# Fitting an antibody to a bacterial OB-fold protein

The surface this antibody Fv covers is a patchwork of loops, strands and a short helix, with aromatic residues and prolines lying among charged side chains. It belongs to a bacterial protein annotated as nucleic acid binding OB-fold, tRNA/helicase-type.

Target sequence: MRSYSRWLLAAVLWVLASVAWAHHGWSAYDNQNELTLTGTVVSAVFEWPHAEVVIDTGEKQWRVVLAPPSRTRARGLLPEWVTEGATVTVVGYPHRVDEVELRAERIIVGDEAIELR

Starting antibody: VH: QVQLPESGPRLVKPSETLSLTCSVSGESISNSDYVWTWIRQHPGKGLEWIGNIDSSRLTSYSPSLKTRLTISIDTSKNQFYLRLNSATAADTAVYYCARGYGGKDDEFIPSVEFSVWGQGTTVTVSS VL: DIVMTQSPLSLPVTPGEPASISCRSSQSLLRSSENRFVDWYLQKPGQSPQLLIYLVSKRFSGVPDRFSGSGSGTYFTLKISRVEAEDVGVYYCMQVGPGTLTFGQGTKVEIK

Co-folded model of the target and the binder:
């Protein structure tokens, strides 16, 4: 009895999580290919409609799309943390057409992981 | 329901400041996912973007209006404001406020979508 | 600065038939995120504008599926598969660049 209930609850939670995840309109980005990139900040722009950082991973420069400036700051990313020369790690999804664009779900600076979703 | 009524003087004399208020109800103007926007429409003409402000007070202004334009926000009153200095007859228009970006359930990188508009207020600049 | 040019500026339509409105930007916006910020709005007579399409091709909630958007680069299209009387009004495309935003000049759709 209890094992069926736990299985059903786990299945329901898993289905709800899957539905919530599939609800995002990420069609321009390859959400089956999550990348973790570590690089040195080349530039950062906190302008509408979204904040953006360019990082150099050694092999190429990536244009990393963040959240809107107000959300990005509200989630705890301070602009002074991403000045030129800073090392950051970004986790996100590459654009299907633009080979140098990543839409970041998370940016990590030192010990601080900033969730952008 | 989110509503964005515009208010302010309907007649402005040339050289004076055009000042409008957008009162936001049904949503907090402090929501970091949204941008608060002024758009105008000249008589018999199309839509013209004026500028935006977000909850962090970051502004973006139309290049053609930038030197005369101030947009500000008062989170305690849930309002944002338009000031356009040195008004001329060319500023005669219907003025709209609008909420930009989508809700949190669209994209985590917000699309620019003006999904909520005020009813518009006509401002005439005339002697 | 980006100029958005709509064609046609006036579009008389027969109910039940398809309609198409184009919007061309003065600059190629095949760069990543800026190319995705193309919206379409309808302003019905005497009303405020209403959002129809965002991100080039996504229908806003409650918009009938007879409306569709497409395009890339400098050329974008709004299509109405079967025009209804309630579809009259002025249609605007809109594009966003960094820190700036431009509407097209509008296409007036009316029943002939």
């Amino acid at each position: 009895m209890r094992s069926y209930s736990r299985w059903l609850l786990a299945a329901v939670l898993w289905v709800l999580a899957s539905v919530a995840w599939a609800h995002h309109g990420w069609s321009a980005y390859d959400n089956q290919n999550e990348l973790t990139l570590t690089g040195t900040v080349v530039s950062a722009v906190f302008e509408w409609p979204h904040a953006e950082v360019v990082i150099d991973t050694g092999e190429k420069q990536w244009r990393v799309v963040l959240a809107p400036p107000s959300r990005t700051r509200a989630r705890g990313l301070l602009p002074e943390w991403v000045t030129e020369g800073a090392t950051v790690t970004v986790v996100g999804y590459p654009h299907r057409v633009d080979e140098v664009e990543l839409r970041a779900e998370r940016i990590i600076v030192g010990d601080e992981a900033i969730e952008l979703r | 329901q989110v509503q964005l009524p515009e208010s302010g003087p309907r007649l402005v004399k040339p050289s004076e400041t055009l000042s409008l208020t957008c009162s936001v109800s049904g949503e907090s103007i402090s929501n970091s996912d949204y941008v608060w926007t002024w758009i105008r429409q000249h008589p018999g003409k199309g839509l013209e973007w004026i500028g935006n402000i977000d909850s962090s007070r970051l502004t973006s202004y139309s290049p053609s209006l930038k030197t005369r334009l101030t947009i500000s926000i008062d989170t305690s009153k849930n309002q944002f404001y338009l000031r356009l200095n040195s008004a001329t007859a060319a500023d005669t228009a219907v003025y709209y406020c609008a909420r930009g970006y989508g809700g949190k359930d669209d994209e985590f990188i917000p699309s620019v979508e003006f999904s909520v508009w005020g009813q518009g207020t006509t401002v005439t600049v005339s002697s | 600065d980006i100029v958005m040019t709509q064609s046609p500026l006036s579009l008389p339509v027969t109910p039940g038939e398809p309609a198409s409105i184009s919007c061309r930007s003065s600059q190629s916006l095949l760069r990543s995120s800026e190319n995705r910020f193309v919206d379409w709005y309808l302003q019905k007579p005497g009303q405020s504008p209403q959002l129809l399409i965002y991100l080039v091709s996504k229908r806003f909630s409650g918009v009938p599926d007879r409306f569709s958007g497409s395009g890339s680069g400098t050329y974008f299209t709004l299509k109405i598969s079967r025009v209804e009387a309630e579809d009259v009004g002025v249609y605007y495309c809109m594009q966003v660049g960094p820190g700036t935003l431009t509407f097209g000049q509008g296409t007036k759709v009316e029943i002939k």

All structures and binding changes here are computed predictions, not laboratory measurements. Numbering runs sequentially along each chain, and residues not labelled heavy-chain or light-chain belong to the target.

## The helix and the neighbouring strands

The first candidate combines heavy-chain S32V with light-chain S32A and L101A. Versus the starting design, it is predicted to bind better. Heavy-chain Val32 keeps a backbone hydrogen bond to Ser70 and trades another, to Arg71, for packing against that residue. Light-chain Ala32 gives up a hydrogen bond to Glu101 and rests on His95, while the shortened light-chain residue 101 still meets Trp48. Nearby, light-chain Arg31 gains a salt bridge to Glu52, and light-chain Arg36 loses its bond to His95. No single mutation can take the credit, and all three carry forward.

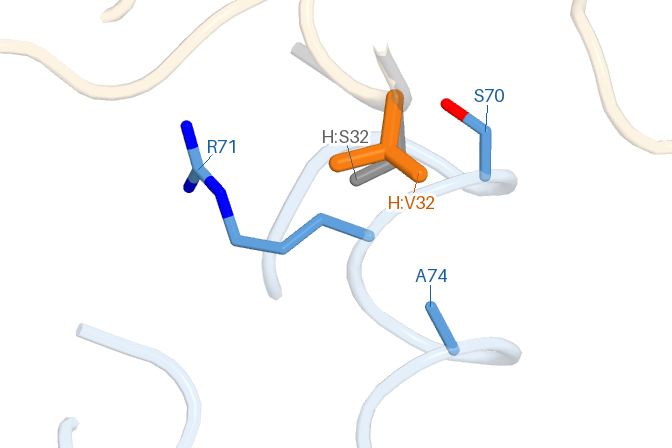
Heavy-chain S32V beside target Ser70, Arg71 and Ala74, with the old side chain gray, the new one orange and target residues blue. Throughout, dashed lines are the polar contacts of just the one model drawn; the discussion ignores those that don't recur across predictions.

Next come heavy-chain F108W and P110Y with light-chain T100I. Their predicted effect on binding is about neutral. Heavy-chain Trp108 exchanges Tyr93 for Ala104 and Glu105, and heavy-chain Tyr110 spreads over His50, Val65 through Pro68, and Arg103. Light-chain residue 100 still only grazes Trp48. Broader contact brings no clear gain, and the mutations are dropped.

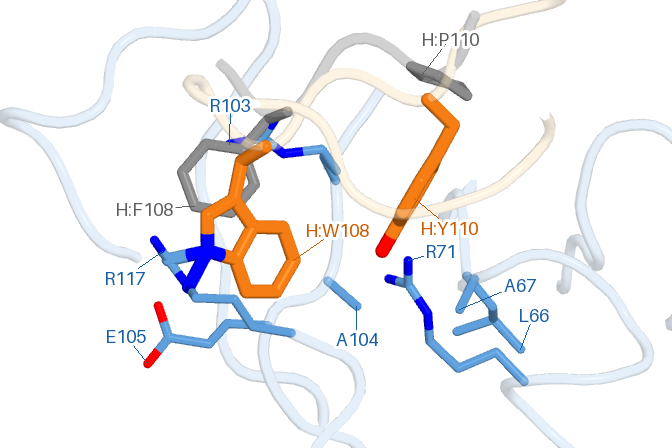
Heavy-chain F108W and P110Y near target Leu66, Ala67, Arg103 and Arg117.

With heavy-chain I109T, predicted target engagement is comparable to the best design so far. The isoleucine only brushes Trp26, Ser27 and Arg103, and the threonine is equally peripheral, though heavy-chain Asp105 gains a salt bridge to Arg103. This CDR-H3 side chain probably contributes little, and the isoleucine stays.

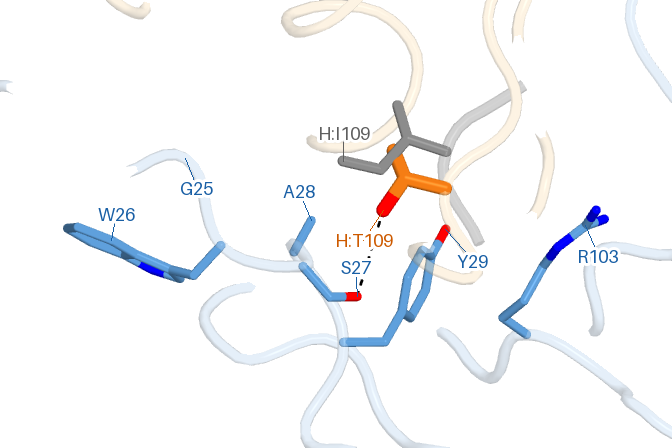
Heavy-chain I109T near target Trp26, Ser27 and Ala28.

## Around Trp48, His50 and Pro68

After heavy-chain S60F, predicted binding deteriorates. The CDR-H2 serine hardly reaches Trp48, whereas phenylalanine lies against both Glu47 and Trp48. The added contacts do not explain the loss, though a bulky group may crowd a tryptophan that is already well surrounded. Serine is retained.

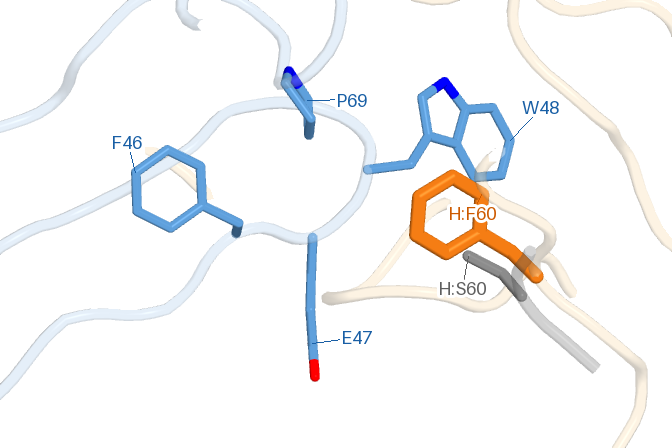
Heavy-chain S60F beside target Glu47 and Trp48.

Heavy-chain P110L is predicted to bind better than the best design so far. Where proline only skims Arg103, leucine sits against His50, Pro68 and Arg103. A medium-sized nonpolar side chain plausibly suits these rings and the arginine's hydrocarbon stem, although the earlier tyrosine candidate suggests that contact area is not everything. This isolated CDR-H3 mutation is kept.

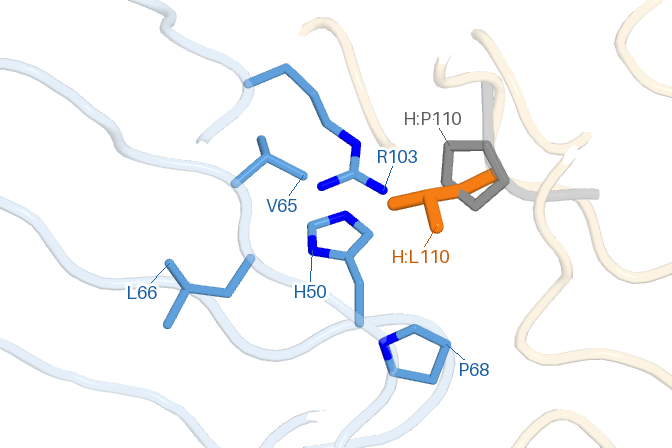
Heavy-chain P110L among target His50, Pro68 and Arg103.

For heavy-chain K104R and L110E with light-chain A32S, the predicted effect is negative. Heavy-chain Glu110 hydrogen-bonds to His50 and forms salt bridges with Arg71 and Arg103, but these may not repay the cost of stripping water from a carboxylate. Heavy-chain residue 104 also loosens from Arg71, and light-chain residue 32 from Asp98, so the cause is uncertain. None is kept.

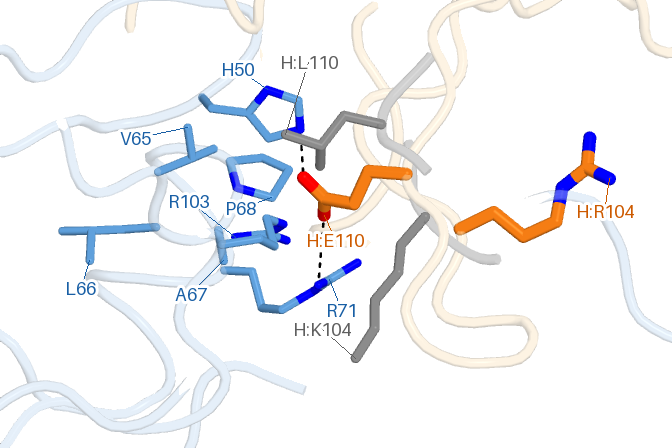
Heavy-chain L110E and K104R near target His50, Pro68, Arg71 and Arg103.

Heavy-chain G102L with light-chain F37Y and G97L improves predicted target engagement. Heavy-chain Leu102 settles onto Pro68, which glycine scarcely touches. Light-chain Tyr37 preserves the ring's packing on Pro49 and His50, and its hydroxyl allows a new hydrogen bond to His50. Light-chain Leu97 remains marginal. The first two offer plausible but unseparated explanations, and all three join the best design so far.

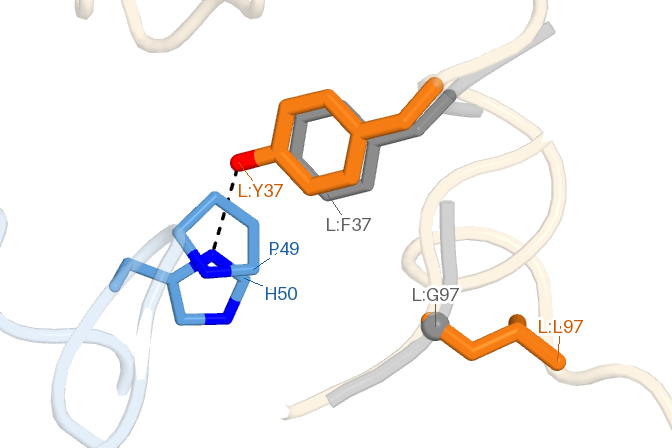
Light-chain F37Y and G97L near target Pro49 and His50.

Following heavy-chain L102Y and F114M with light-chain G99F, predicted binding deteriorates sharply. Heavy-chain Tyr102 reaches Trp48, but heavy-chain Met114 loses the phenylalanine's contact with it. Light-chain Phe99 leans on Val45 and Glu47 without glycine's backbone hydrogen bonds to Glu47 and Trp48. Glycine may permit a close approach that larger residues prevent. The candidate is discarded.

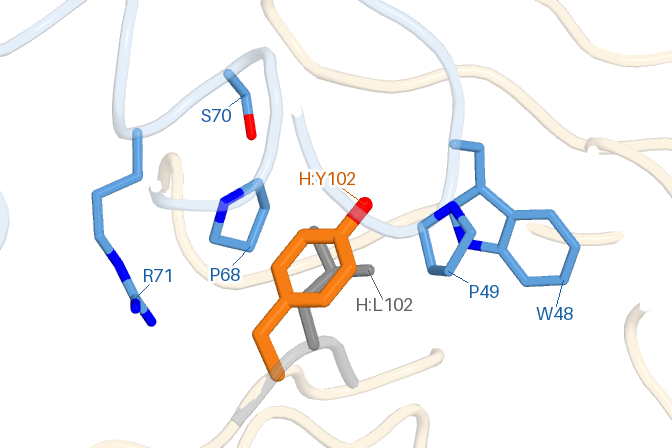
Heavy-chain L102Y near target Trp48, Pro49 and Pro68.

Versus the best design so far, heavy-chain N52M, L102V and F108Y are predicted to bind far worse. Heavy-chain Met52 still meets Trp48, and heavy-chain Val102 adds Trp48 and Pro49, but heavy-chain framework residue Trp49 loses touch with Trp48. Heavy-chain Tyr108 hydrogen-bonds to Arg103 and Arg117 while surrendering packing on Arg103 through Glu105. These lost contacts may outweigh the new ones, and the set is dropped.

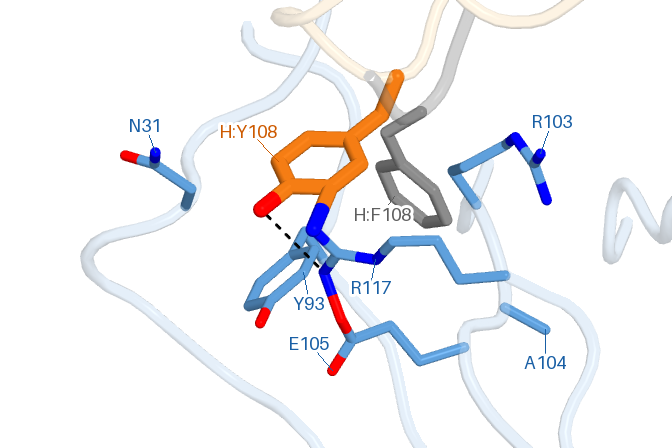
Heavy-chain F108Y among target Tyr93, Arg103, Glu105 and Arg117.

Heavy-chain V32R and L102I with light-chain S33Y have a roughly neutral predicted effect. Heavy-chain Arg32 exchanges its Ser70 contacts and Arg71 packing for a backbone bond to Arg71. Heavy-chain Ile102 still covers Pro68, and light-chain Tyr33 gains Arg63. Gains and losses may cancel, and the best design so far stands.

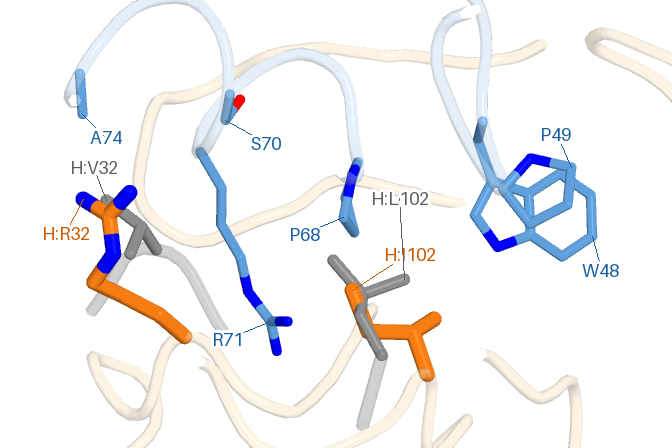
Heavy-chain L102I and V32R near target Pro68, Ser70 and Arg71.

## Charged patches and the CDR3 loops

With heavy-chain N52R and F114V plus light-chain R31S, predicted target engagement is greatly reduced. The complex cannot be modelled reliably, so the new contacts are unknown. Both original heavy-chain residues flank Trp48, and light-chain Arg31 pairs with Glu52. Disturbing both sites may be too much, and the mutations are rejected.

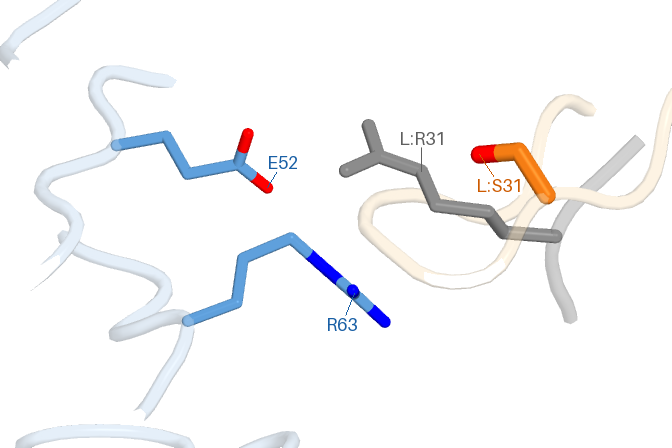
Light-chain R31S, overlaid on the earlier design's pose, near target Glu52 and Arg63.

Predicted binding declines after heavy-chain G103F and V112P with light-chain P98L. Heavy-chain Phe103 replaces a backbone hydrogen bond to Arg71 with packing, and heavy-chain Asp105 loses Arg71 and Arg75. Heavy-chain Pro112 holds on to Trp48 and Pro49, while light-chain Leu98 stays peripheral. Removing glycine and adding proline may reshape CDR-H3, and the set is not adopted.

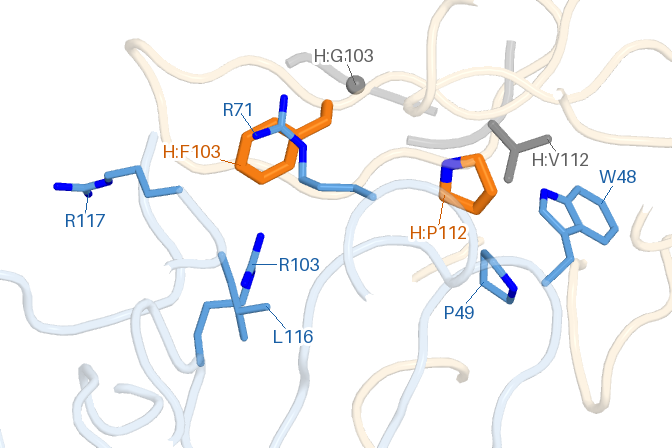
Heavy-chain V112P and G103F near target Trp48, Pro49 and Arg71.

A candidate with heavy-chain D33Y, L58K and D105Y is predicted to bind far worse than the best design so far. No dependable pose emerges. It removes the aspartates that pair with Arg71 and Arg75, and puts a positive charge where leucine contacts Glu47 and Pro69. Lost charge complementarity is a reasonable suspect, and the originals stay.

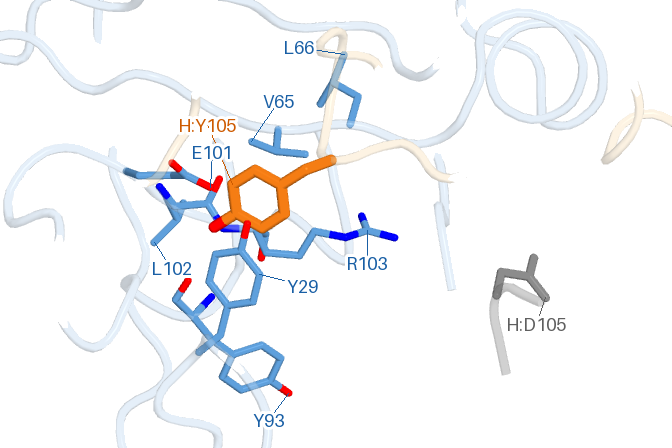
Heavy-chain D105Y, overlaid on the earlier design's pose, near target Tyr93, Glu101 and Arg103.

The predicted effect of heavy-chain S60E, K104D and D105E is strongly negative. The antibody shifts on the target. Heavy-chain Glu60 bonds to the Trp48 backbone, heavy-chain Asp104 finds no steady partner, and heavy-chain Glu105 pairs with Arg71 instead of Arg75. Heavy-chain Gly103 loses its bond to Arg71, and heavy-chain Leu110 leaves Pro68. Placement of charge seems to matter more than adding it, and all three are dropped.

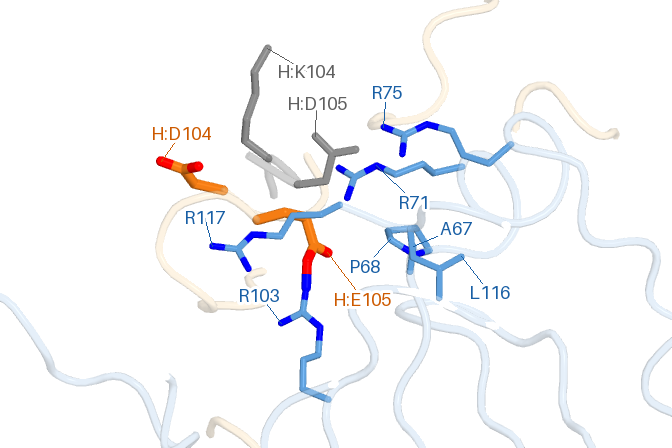
Heavy-chain D105E and K104D near target Arg71, Arg75 and Arg117.

Heavy-chain S111G and F114I with light-chain V96I reduce predicted target engagement. Heavy-chain residue 111 has no lasting contact either way, and light-chain Ile96 keeps Trp48 and Pro49. Heavy-chain Ile114, like methionine before it, loses Trp48, suggesting that the phenylalanine ring fits best there. The Arg75 salt bridge also disappears, and the candidate is set aside.

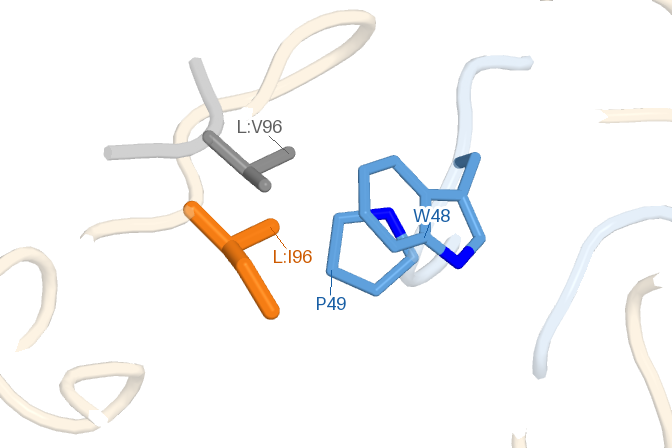
Light-chain V96I beside target Trp48 and Pro49.

After heavy-chain F108R with light-chain G99E and A101P, predicted binding deteriorates greatly. The pose moves, and heavy-chain Arg108 loses the whole patch from Tyr93 to Arg117, perhaps repelled by its arginines. Light-chain Pro101 still meets Trp48, but light-chain Glu99 forfeits both backbone hydrogen bonds, as phenylalanine does. These mutations are not kept.

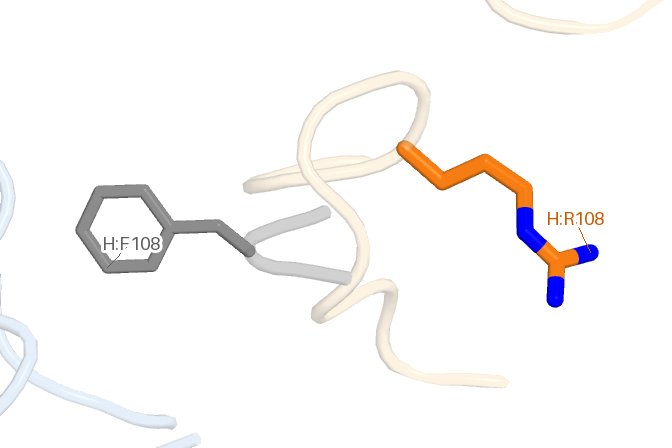
Heavy-chain F108R, with the old antibody overlaid on the new pose and no target residue close enough to draw.

## What the target wants from a binder

The best design overall carries heavy-chain S32V, G102L and P110L with light-chain S32A, F37Y, G97L and L101A. It is predicted to bind far better than the start, and its interface is modelled with confidence.

Final antibody: VH: QVQLPESGPRLVKPSETLSLTCSVSGESISNVDYVWTWIRQHPGKGLEWIGNIDSSRLTSYSPSLKTRLTISIDTSKNQFYLRLNSATAADTAVYYCARGYLGKDDEFILSVEFSVWGQGTTVTVSS VL: DIVMTQSPLSLPVTPGEPASISCRSSQSLLRASENRYVDWYLQKPGQSPQLLIYLVSKRFSGVPDRFSGSGSGTYFTLKISRVEAEDVGVYYCMQVLPGTATFGQGTKVEIK

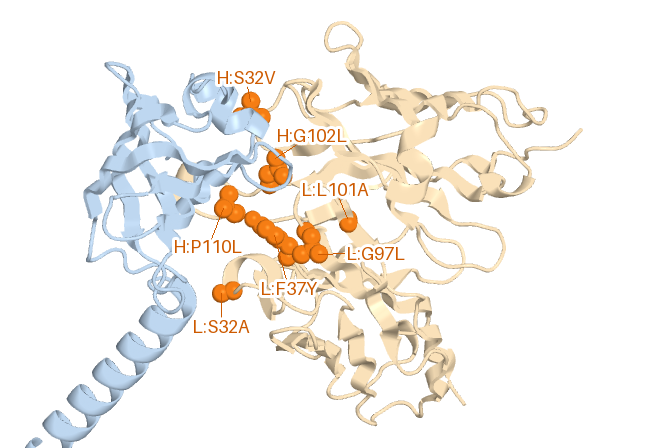
The whole final complex, with the target pale blue, the antibody pale orange and side chains that differ from the start as orange spheres.

The predictions favor enclosing Trp48 and Pro49 with largely nonpolar side chains: heavy-chain Val35, Trp49, Val112 and Phe114, and light-chain Val96. Alongside them, they favor keeping heavy-chain Asn52, a small heavy-chain residue 60, and light-chain Gly99 for backbone hydrogen bonds.

Around His50 and Pro68, they favor leucine at heavy-chain 110, the only gain traced to a single mutation, with leucine or isoleucine at heavy-chain 102 and tyrosine at light-chain 37. The patch between Arg103 and Arg117 appears to suit a large hydrophobic ring at heavy-chain 108. Charges are best left paired as they are: heavy-chain Asp33 and Asp105 with Arg71 and Arg75, and light-chain Arg31 and Arg36 with Glu52 and Glu101.

The predictions argue against bulk at heavy-chain 60 and, less certainly because those mutations come in groups, against charge at heavy-chain 108 or 110 and replacing heavy-chain Phe114, heavy-chain Gly103 or light-chain Gly99. An added contact seems most useful when it leaves the existing ones intact.